A lone tryptophan, set in a helix, stands out at this binding site on a DUF4248 domain-containing protein from unclassified Bacteroides. The binder was an antibody Fv, made of heavy chain (HC) and light chain (LC) variable domains.

Target sequence: MEELTVNRPFVCKSYSKKELAQLYLPYNAESTAMKKFNSWLQESPQLWSRLQEAGVGPCTRYYTATQVQLIVSYLGEPG

Starting design: VH: EVQLQQSGAELVRPGALVKLSCKASGFTMTTNHIHWVKQRPEQGLELIGWIFIKFMAPIYDPKFQDKASITADTSSNTAYLQLSSLTSEDTAVYYCARGLGGGPGYWGQGTTLTVSS VL: DIKMTQSPSSMSASLGESVTITCKASRDSNRYFSWYQQKPWKSPKTLIYYTDRLFDGVPSRFSGSGSGQDYSLTISSLESDDTATYYCLQHLRGQYTFGSGTKLELK

Every structure and binding effect here was computed, so each is a plausible estimate rather than a measurement. Binder residues carry HC or LC, and unprefixed residues belong to the target. Numbering is sequential along each chain and follows no antibody scheme. Each trial was built on, and compared with, the best design so far.

## Trial 1: HC 57 and 59

HC A57->R with HC I59->L made predicted binding much weaker. HC A57 had grazed target R50, and HC I59 had rested against Y74. The variant could not be placed reliably, so repulsion between the new arginine and R50 is only a possible explanation.

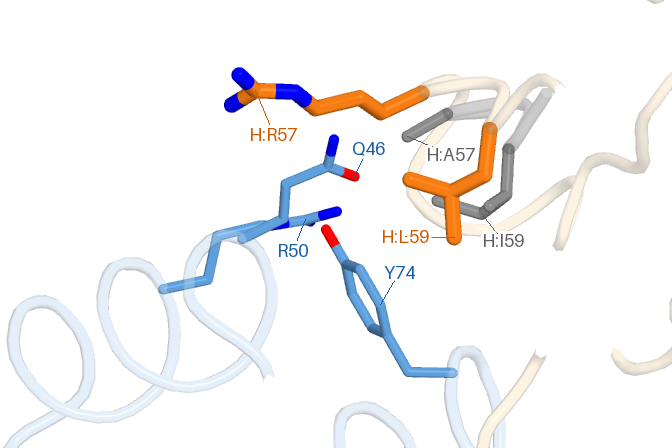
HC A57->R and HC I59->L, with old side chains gray, new ones orange, and target Q46, R50 and Y74 blue. Each close-up shows one of several predicted models, with close polar atoms joined by dashes; a bond that most other predictions lack is treated as absent in the text.

## Trial 2: HC 50 and LC 32

With HC W50->Q and LC Y32->L, predicted affinity fell sharply. Both aromatics had hydrogen-bonded to the target backbone, HC W50 at S73 and LC Y32 at Y24 and G79. A leucine side chain cannot make such bonds, though no dependable complex emerged to show what replaced them.

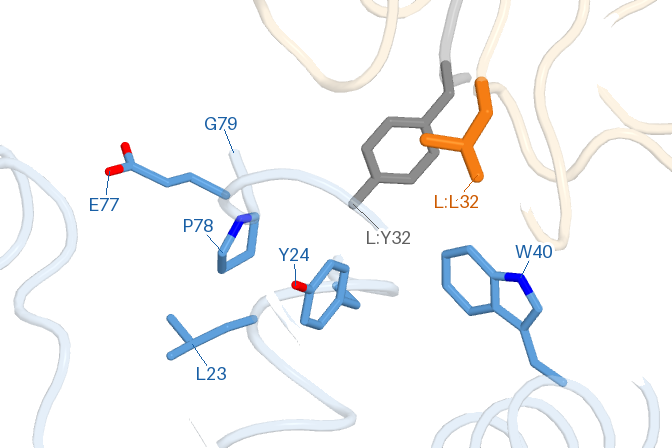
LC Y32->L with target Y24, W40 and G79.

## Trial 3: HC 102 and LC 50

HC G102->I and LC Y50->W gave a poorer predicted binder. The isoleucine reached L75, and the tryptophan added P26 and Y27 to the existing G79 contact. However, LC Y32 lost its hold on G79, suggesting that the added bulk disturbed something more useful.

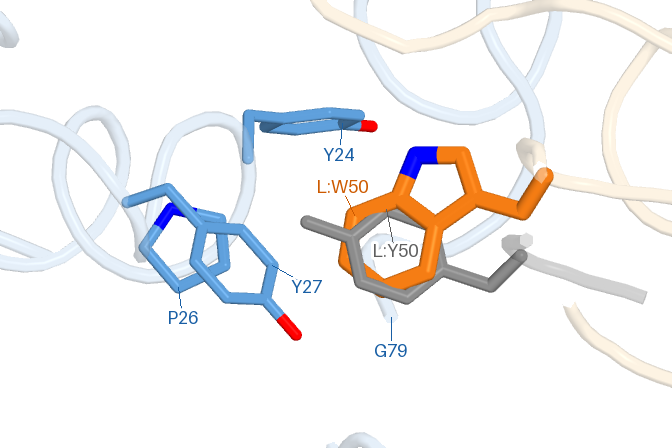
LC Y50->W with target P26, Y27 and G79.

## Trial 4: HC 55, LC 32 and 92

The predicted effect of HC F55->H, LC Y32->L and LC L92->R was strongly negative. HC F55 had covered Q69, L70 and S73, while LC L92 had leaned on W40. The new arrangement was uncertain, but making both more polar while removing the LC Y32 hydroxyl could have cost packing and hydrogen bonds together.

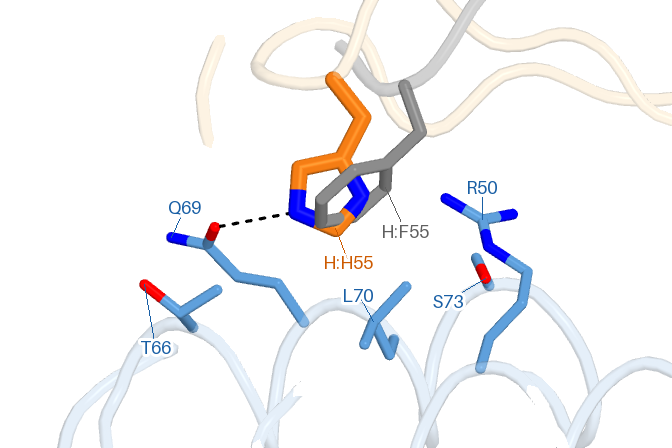
HC F55->H with target Q69, L70 and S73.

## Trial 5: LC 28, 50 and 53

After LC D28->N, LC Y50->F and LC R53->Y, predicted binding was far weaker. LC D28 had formed a salt bridge with K36, LC Y50 had lain against G79, and LC R53 had bonded to the G79 backbone. Losing the charges may have mattered, but the variant's placement was too doubtful to tell.

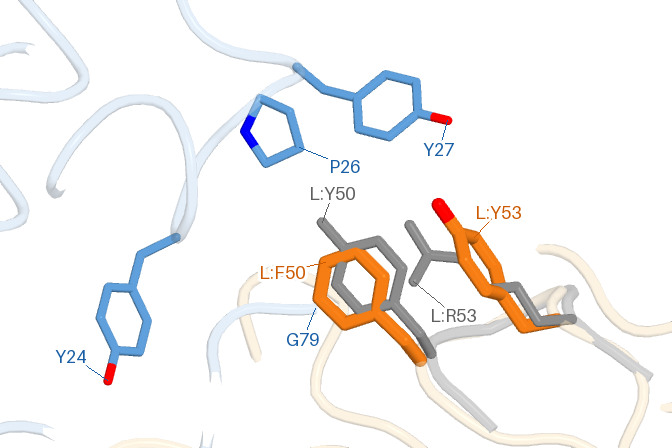
LC Y50->F and LC R53->Y, laid onto the earlier design's pose, with target P26, Y27 and G79.

## Trial 6: HC 33, LC 53 and 92

HC H33->Y, LC R53->L and LC L92->I produced a much poorer predicted binder. The original residues had bonded to the backbone of V72 and S73, bonded to that of G79, and touched W40, respectively. Without a trustworthy new structure, the cause remained open.

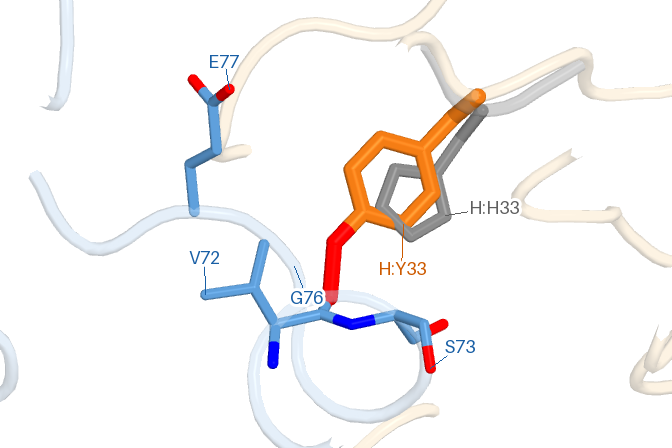
HC H33->Y with target V72, S73 and G76.

## Trial 7: LC 50, 92 and 93

Combining LC Y50->I, LC L92->V and LC R93->K made predicted affinity fall steeply. LC Y50 had contacted G79 and the other two W40, with LC R93 also touching L75 and pairing with E43. No convincing complex was found. The charge was preserved, so perhaps the smaller side chains fitted less well.

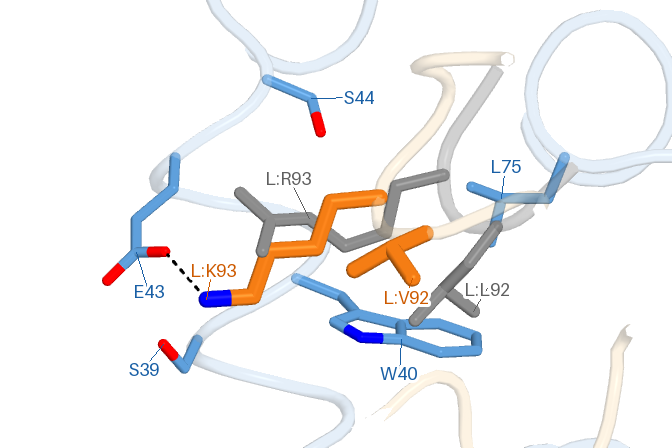
LC R93->K and LC L92->V with target W40, E43 and L75.

## Trial 8: HC 52 and 57

HC F52->Y with HC A57->F made predicted binding stronger. HC 52 stayed against S73, while HC 57 went from grazing R50 to nestling against R50, L70 and Y74. HC W50 also gained contact with Y74, and LC Y32 with W40. The new ring plausibly covered nonpolar surface that alanine could not reach, although neither mutation was tested alone. Both were carried forward.

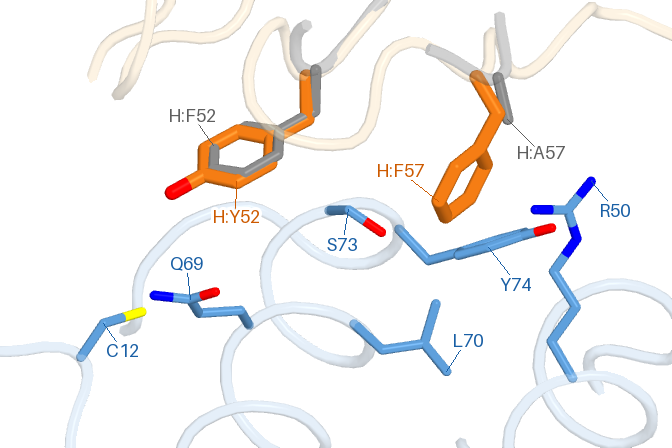
HC A57->F and HC F52->Y with target R50, L70, S73 and Y74.

## Trial 9: HC 29 and 58

HC M29->I and HC P58->M left predicted affinity about the same. Neither position had engaged the target steadily, and the new HC M58 only brushed Q46. Gains elsewhere at L47 and R50 may have offset backbone bonds lost at V72 and S73. Neither mutation was kept.

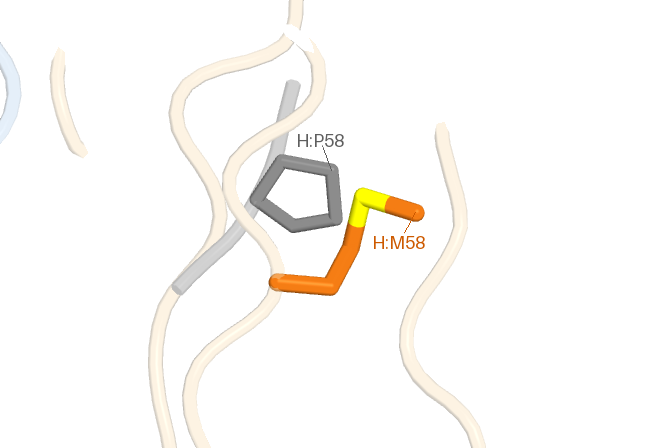
HC P58->M, with no target residue near enough to draw.

## Trial 10: HC 33 and LC 30

With HC H33->R and LC N30->D, predicted affinity rose. HC 33 shifted its backbone bonds from V72 and S73 to S73 and Y74, and reached G76. LC 30 stayed against L25, left W40, and turned its hydrogen bond with K36 into a salt bridge. Elsewhere, HC Y52 bonded to Q69 and LC R53 lost its bond to G79. Arginine suits the exposed carbonyls at a helix end, and aspartate complements lysine, so either could have helped. Both were kept.

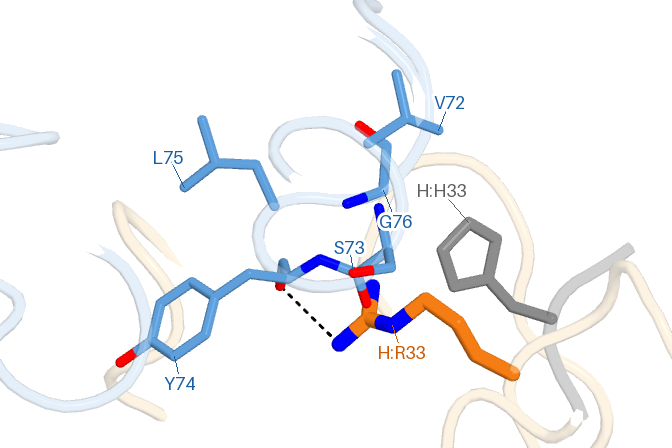
HC H33->R with target S73, Y74 and G76.

## Trial 11: LC 30 and 50

The predicted effect of LC D30->N and LC Y50->R was strongly negative. LC 30 retained L25 but lost K36. LC 50 exchanged packing against G79 for backbone bonds to E77 and G79, while LC Y32 let go of G79. The new bonds apparently could not repay these losses.

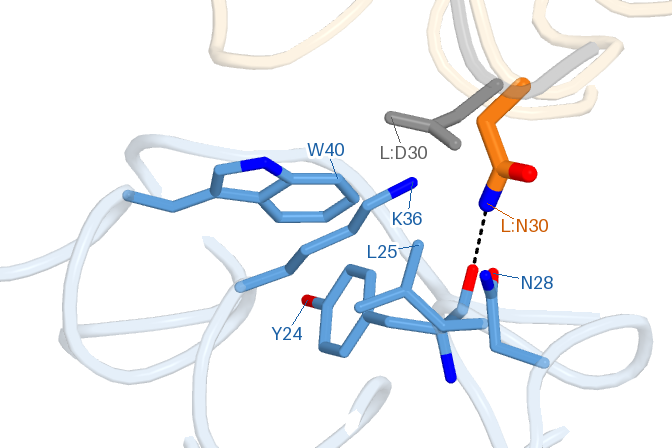
LC D30->N with target L25, K36 and W40.

## Trial 12: LC 31 and 93

LC R31->W and LC R93->L gave a poorer predicted binder. The positions still lay against Y27 and W40, respectively, but leucine could not keep the salt bridge to E43. That missing charge pair is a likely contributor, alongside packing lost elsewhere at K36 and G79.

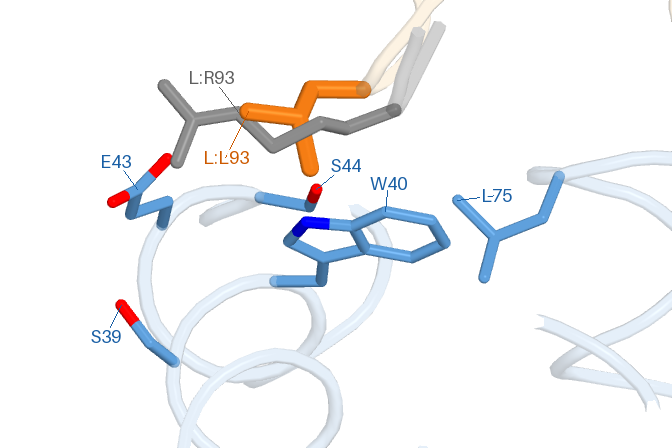
LC R93->L with target S39, W40 and E43.

## Trial 13: HC 33 and 52

After HC R33->T and HC Y52->F, predicted binding was weaker. The short threonine gave up arginine's contacts with S73, Y74 and G76. Phenylalanine lost the hydrogen bond to Q69 while adding contact with C12 and V72. Extra packing seemingly did not make up for the polar interactions.

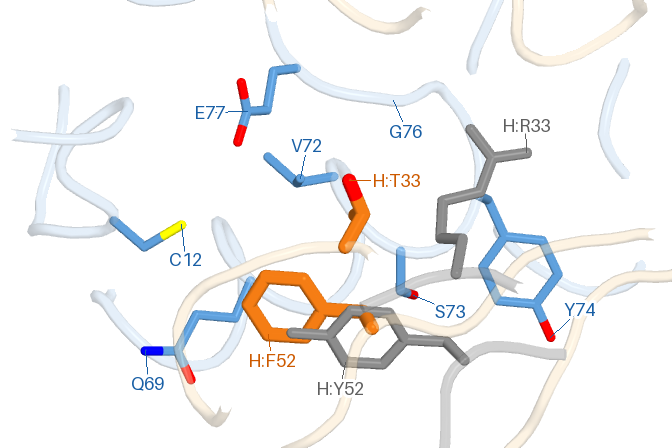
HC Y52->F and HC R33->T with target C12, Q69, V72, S73 and Y74.

## Trial 14: HC 54 and LC 94

HC K54->R and LC G94->Y made predicted affinity fall sharply. HC K54 had hydrogen-bonded to Q69, and LC G94 had skimmed Y74 and L75. A ring may not fit where glycine sat, but the variant had no reliable structure in which to check this.

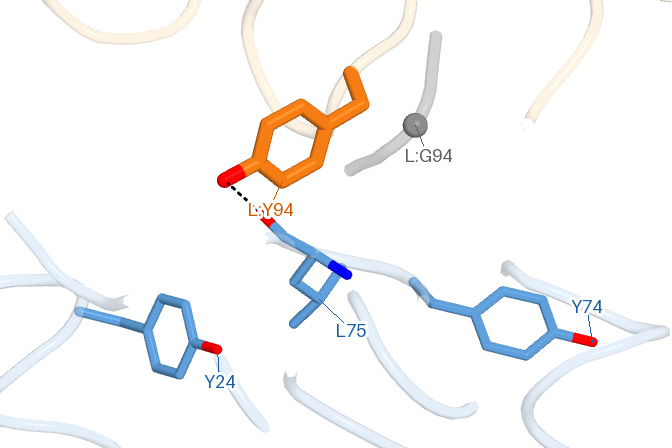
LC G94->Y with target Y24, Y74 and L75.

## Trial 15: HC 58 and 102, LC 92

The predicted effect of HC P58->I, HC G102->R and LC L92->Y was positive. Where glycine had hardly met the target, HC R102 stretched along Y24, W40 and G76 and bonded to the L75 backbone. HC 58 still only brushed Q46, and LC 92 left W40. Elsewhere, the HC F55 backbone bonded to R50, while HC R33 and HC Y52 lost bonds to S73 and Q69, respectively. Arginine's flat, charged end suits aromatic neighbours, which may explain the gain, but its share was not isolated. All three were carried forward.

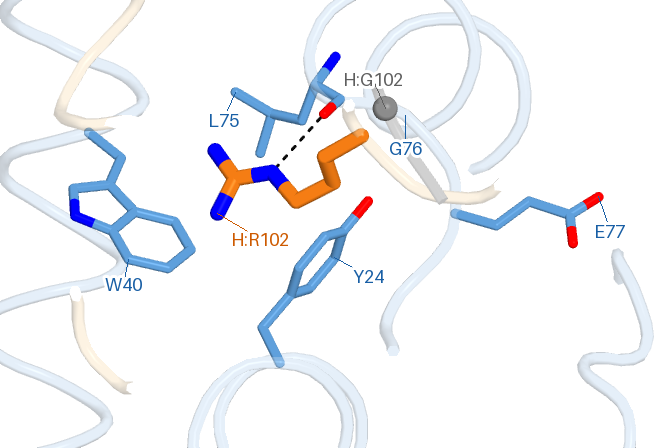
HC G102->R with target Y24, W40, L75 and G76.

## Trial 16: LC 32 and 94

LC Y32->F and LC G94->P produced a much poorer predicted binder. Without its hydroxyl, LC 32 lost its backbone bonds to Y24 and G79 and lay against W40 instead, while HC R102 left Y24 and W40. The hydroxyl may have organized this region. LC 94 made no lasting contact either way, though proline could have distorted its loop.

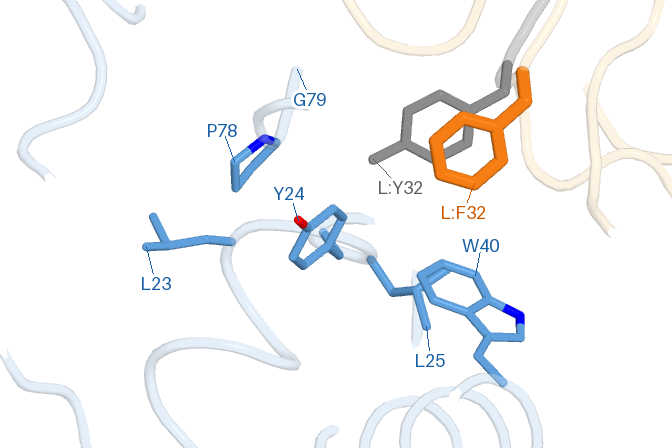
LC Y32->F with target Y24, W40 and G79.

## Trial 17: HC 55 and 56, LC 52

With HC F55->Y, HC M56->G and LC D52->S, predicted binding was essentially unchanged. Tyrosine preserved the ring's contacts with Q69, L70 and S73 and added a hydrogen bond to Q69. The other two positions had little or no contact before or after, and LC R93 slipped off W40. The mutations were not kept.

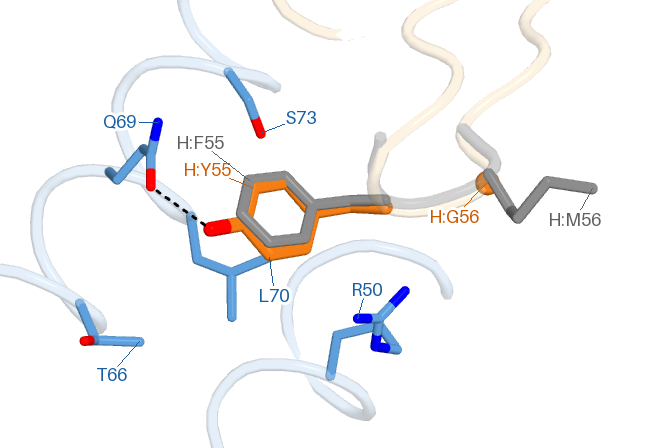
HC F55->Y and HC M56->G with target R50, Q69, L70 and S73.

## Trial 18: LC 30 and 93

LC D30->N with LC R93->Y made predicted binding far weaker. LC 30's salt bridge to K36 became a hydrogen bond, and LC 93 lost S39, W40 and E43. HC R102 also left Y24 and G76. LC D28 picked up a salt bridge to K36, which was apparently too little compensation.

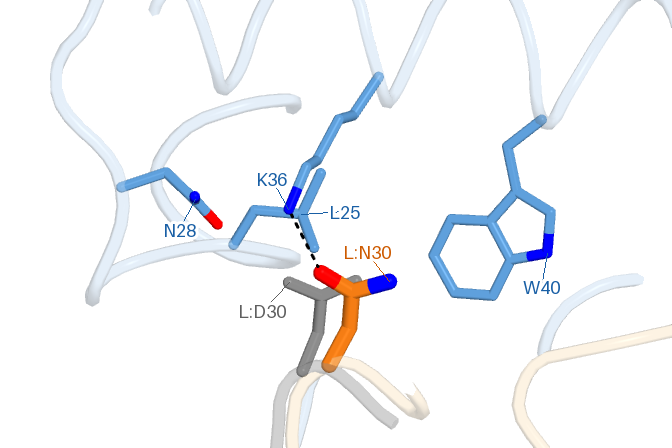
LC D30->N with target L25, N28, K36 and W40.

## The resulting design

The best design overall came from trial 15 and was a far better predicted binder than the start. It carried HC F52->Y and HC A57->F from trial 8, HC H33->R and LC N30->D from trial 10, and HC P58->I, HC G102->R and LC L92->Y from trial 15.

Final design: VH: EVQLQQSGAELVRPGALVKLSCKASGFTMTTNRIHWVKQRPEQGLELIGWIYIKFMFIIYDPKFQDKASITADTSSNTAYLQLSSLTSEDTAVYYCARGLGRGPGYWGQGTTLTVSS VL: DIKMTQSPSSMSASLGESVTITCKASRDSDRYFSWYQQKPWKSPKTLIYYTDRLFDGVPSRFSGSGSGQDYSLTISSLESDDTATYYCLQHYRGQYTFGSGTKLELK

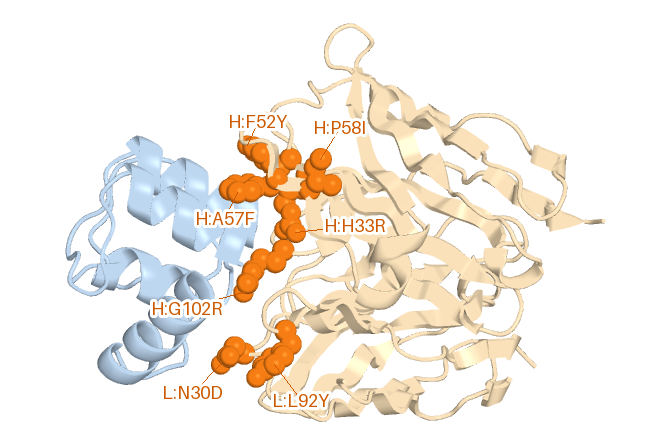
The whole final complex, with the target pale blue, the binder pale orange, and side chains that differ from the start as orange spheres.

## What this target wants

Mutations always came in groups, so preferences at single positions are inferences. The predictions favored aromatic cover over the helical surface formed by L47, R50, Q69, L70, S73 and Y74. HC W50, HC Y52, HC F55 and HC F57 supplied it, helped by HC I59, and tyrosine was tolerated at HC 55.

Around Y24, W40 and the target's tail, they favored side chains able both to pack and to hydrogen-bond to backbone: tyrosine at LC 32 and arginine at HC 102. Arginine also suited HC 33, although it ended up only resting against G76. The flanking charges were best met by aspartate at LC 30 for K36 and arginine at LC 93 for E43.

The predictions disfavored removing the LC Y32 hydroxyl, neutralizing LC D30, or replacing LC R93, even with lysine. Every variant that replaced LC Y50 or LC G94 also fared worse, as did the one placing arginine at HC 57, near target R50.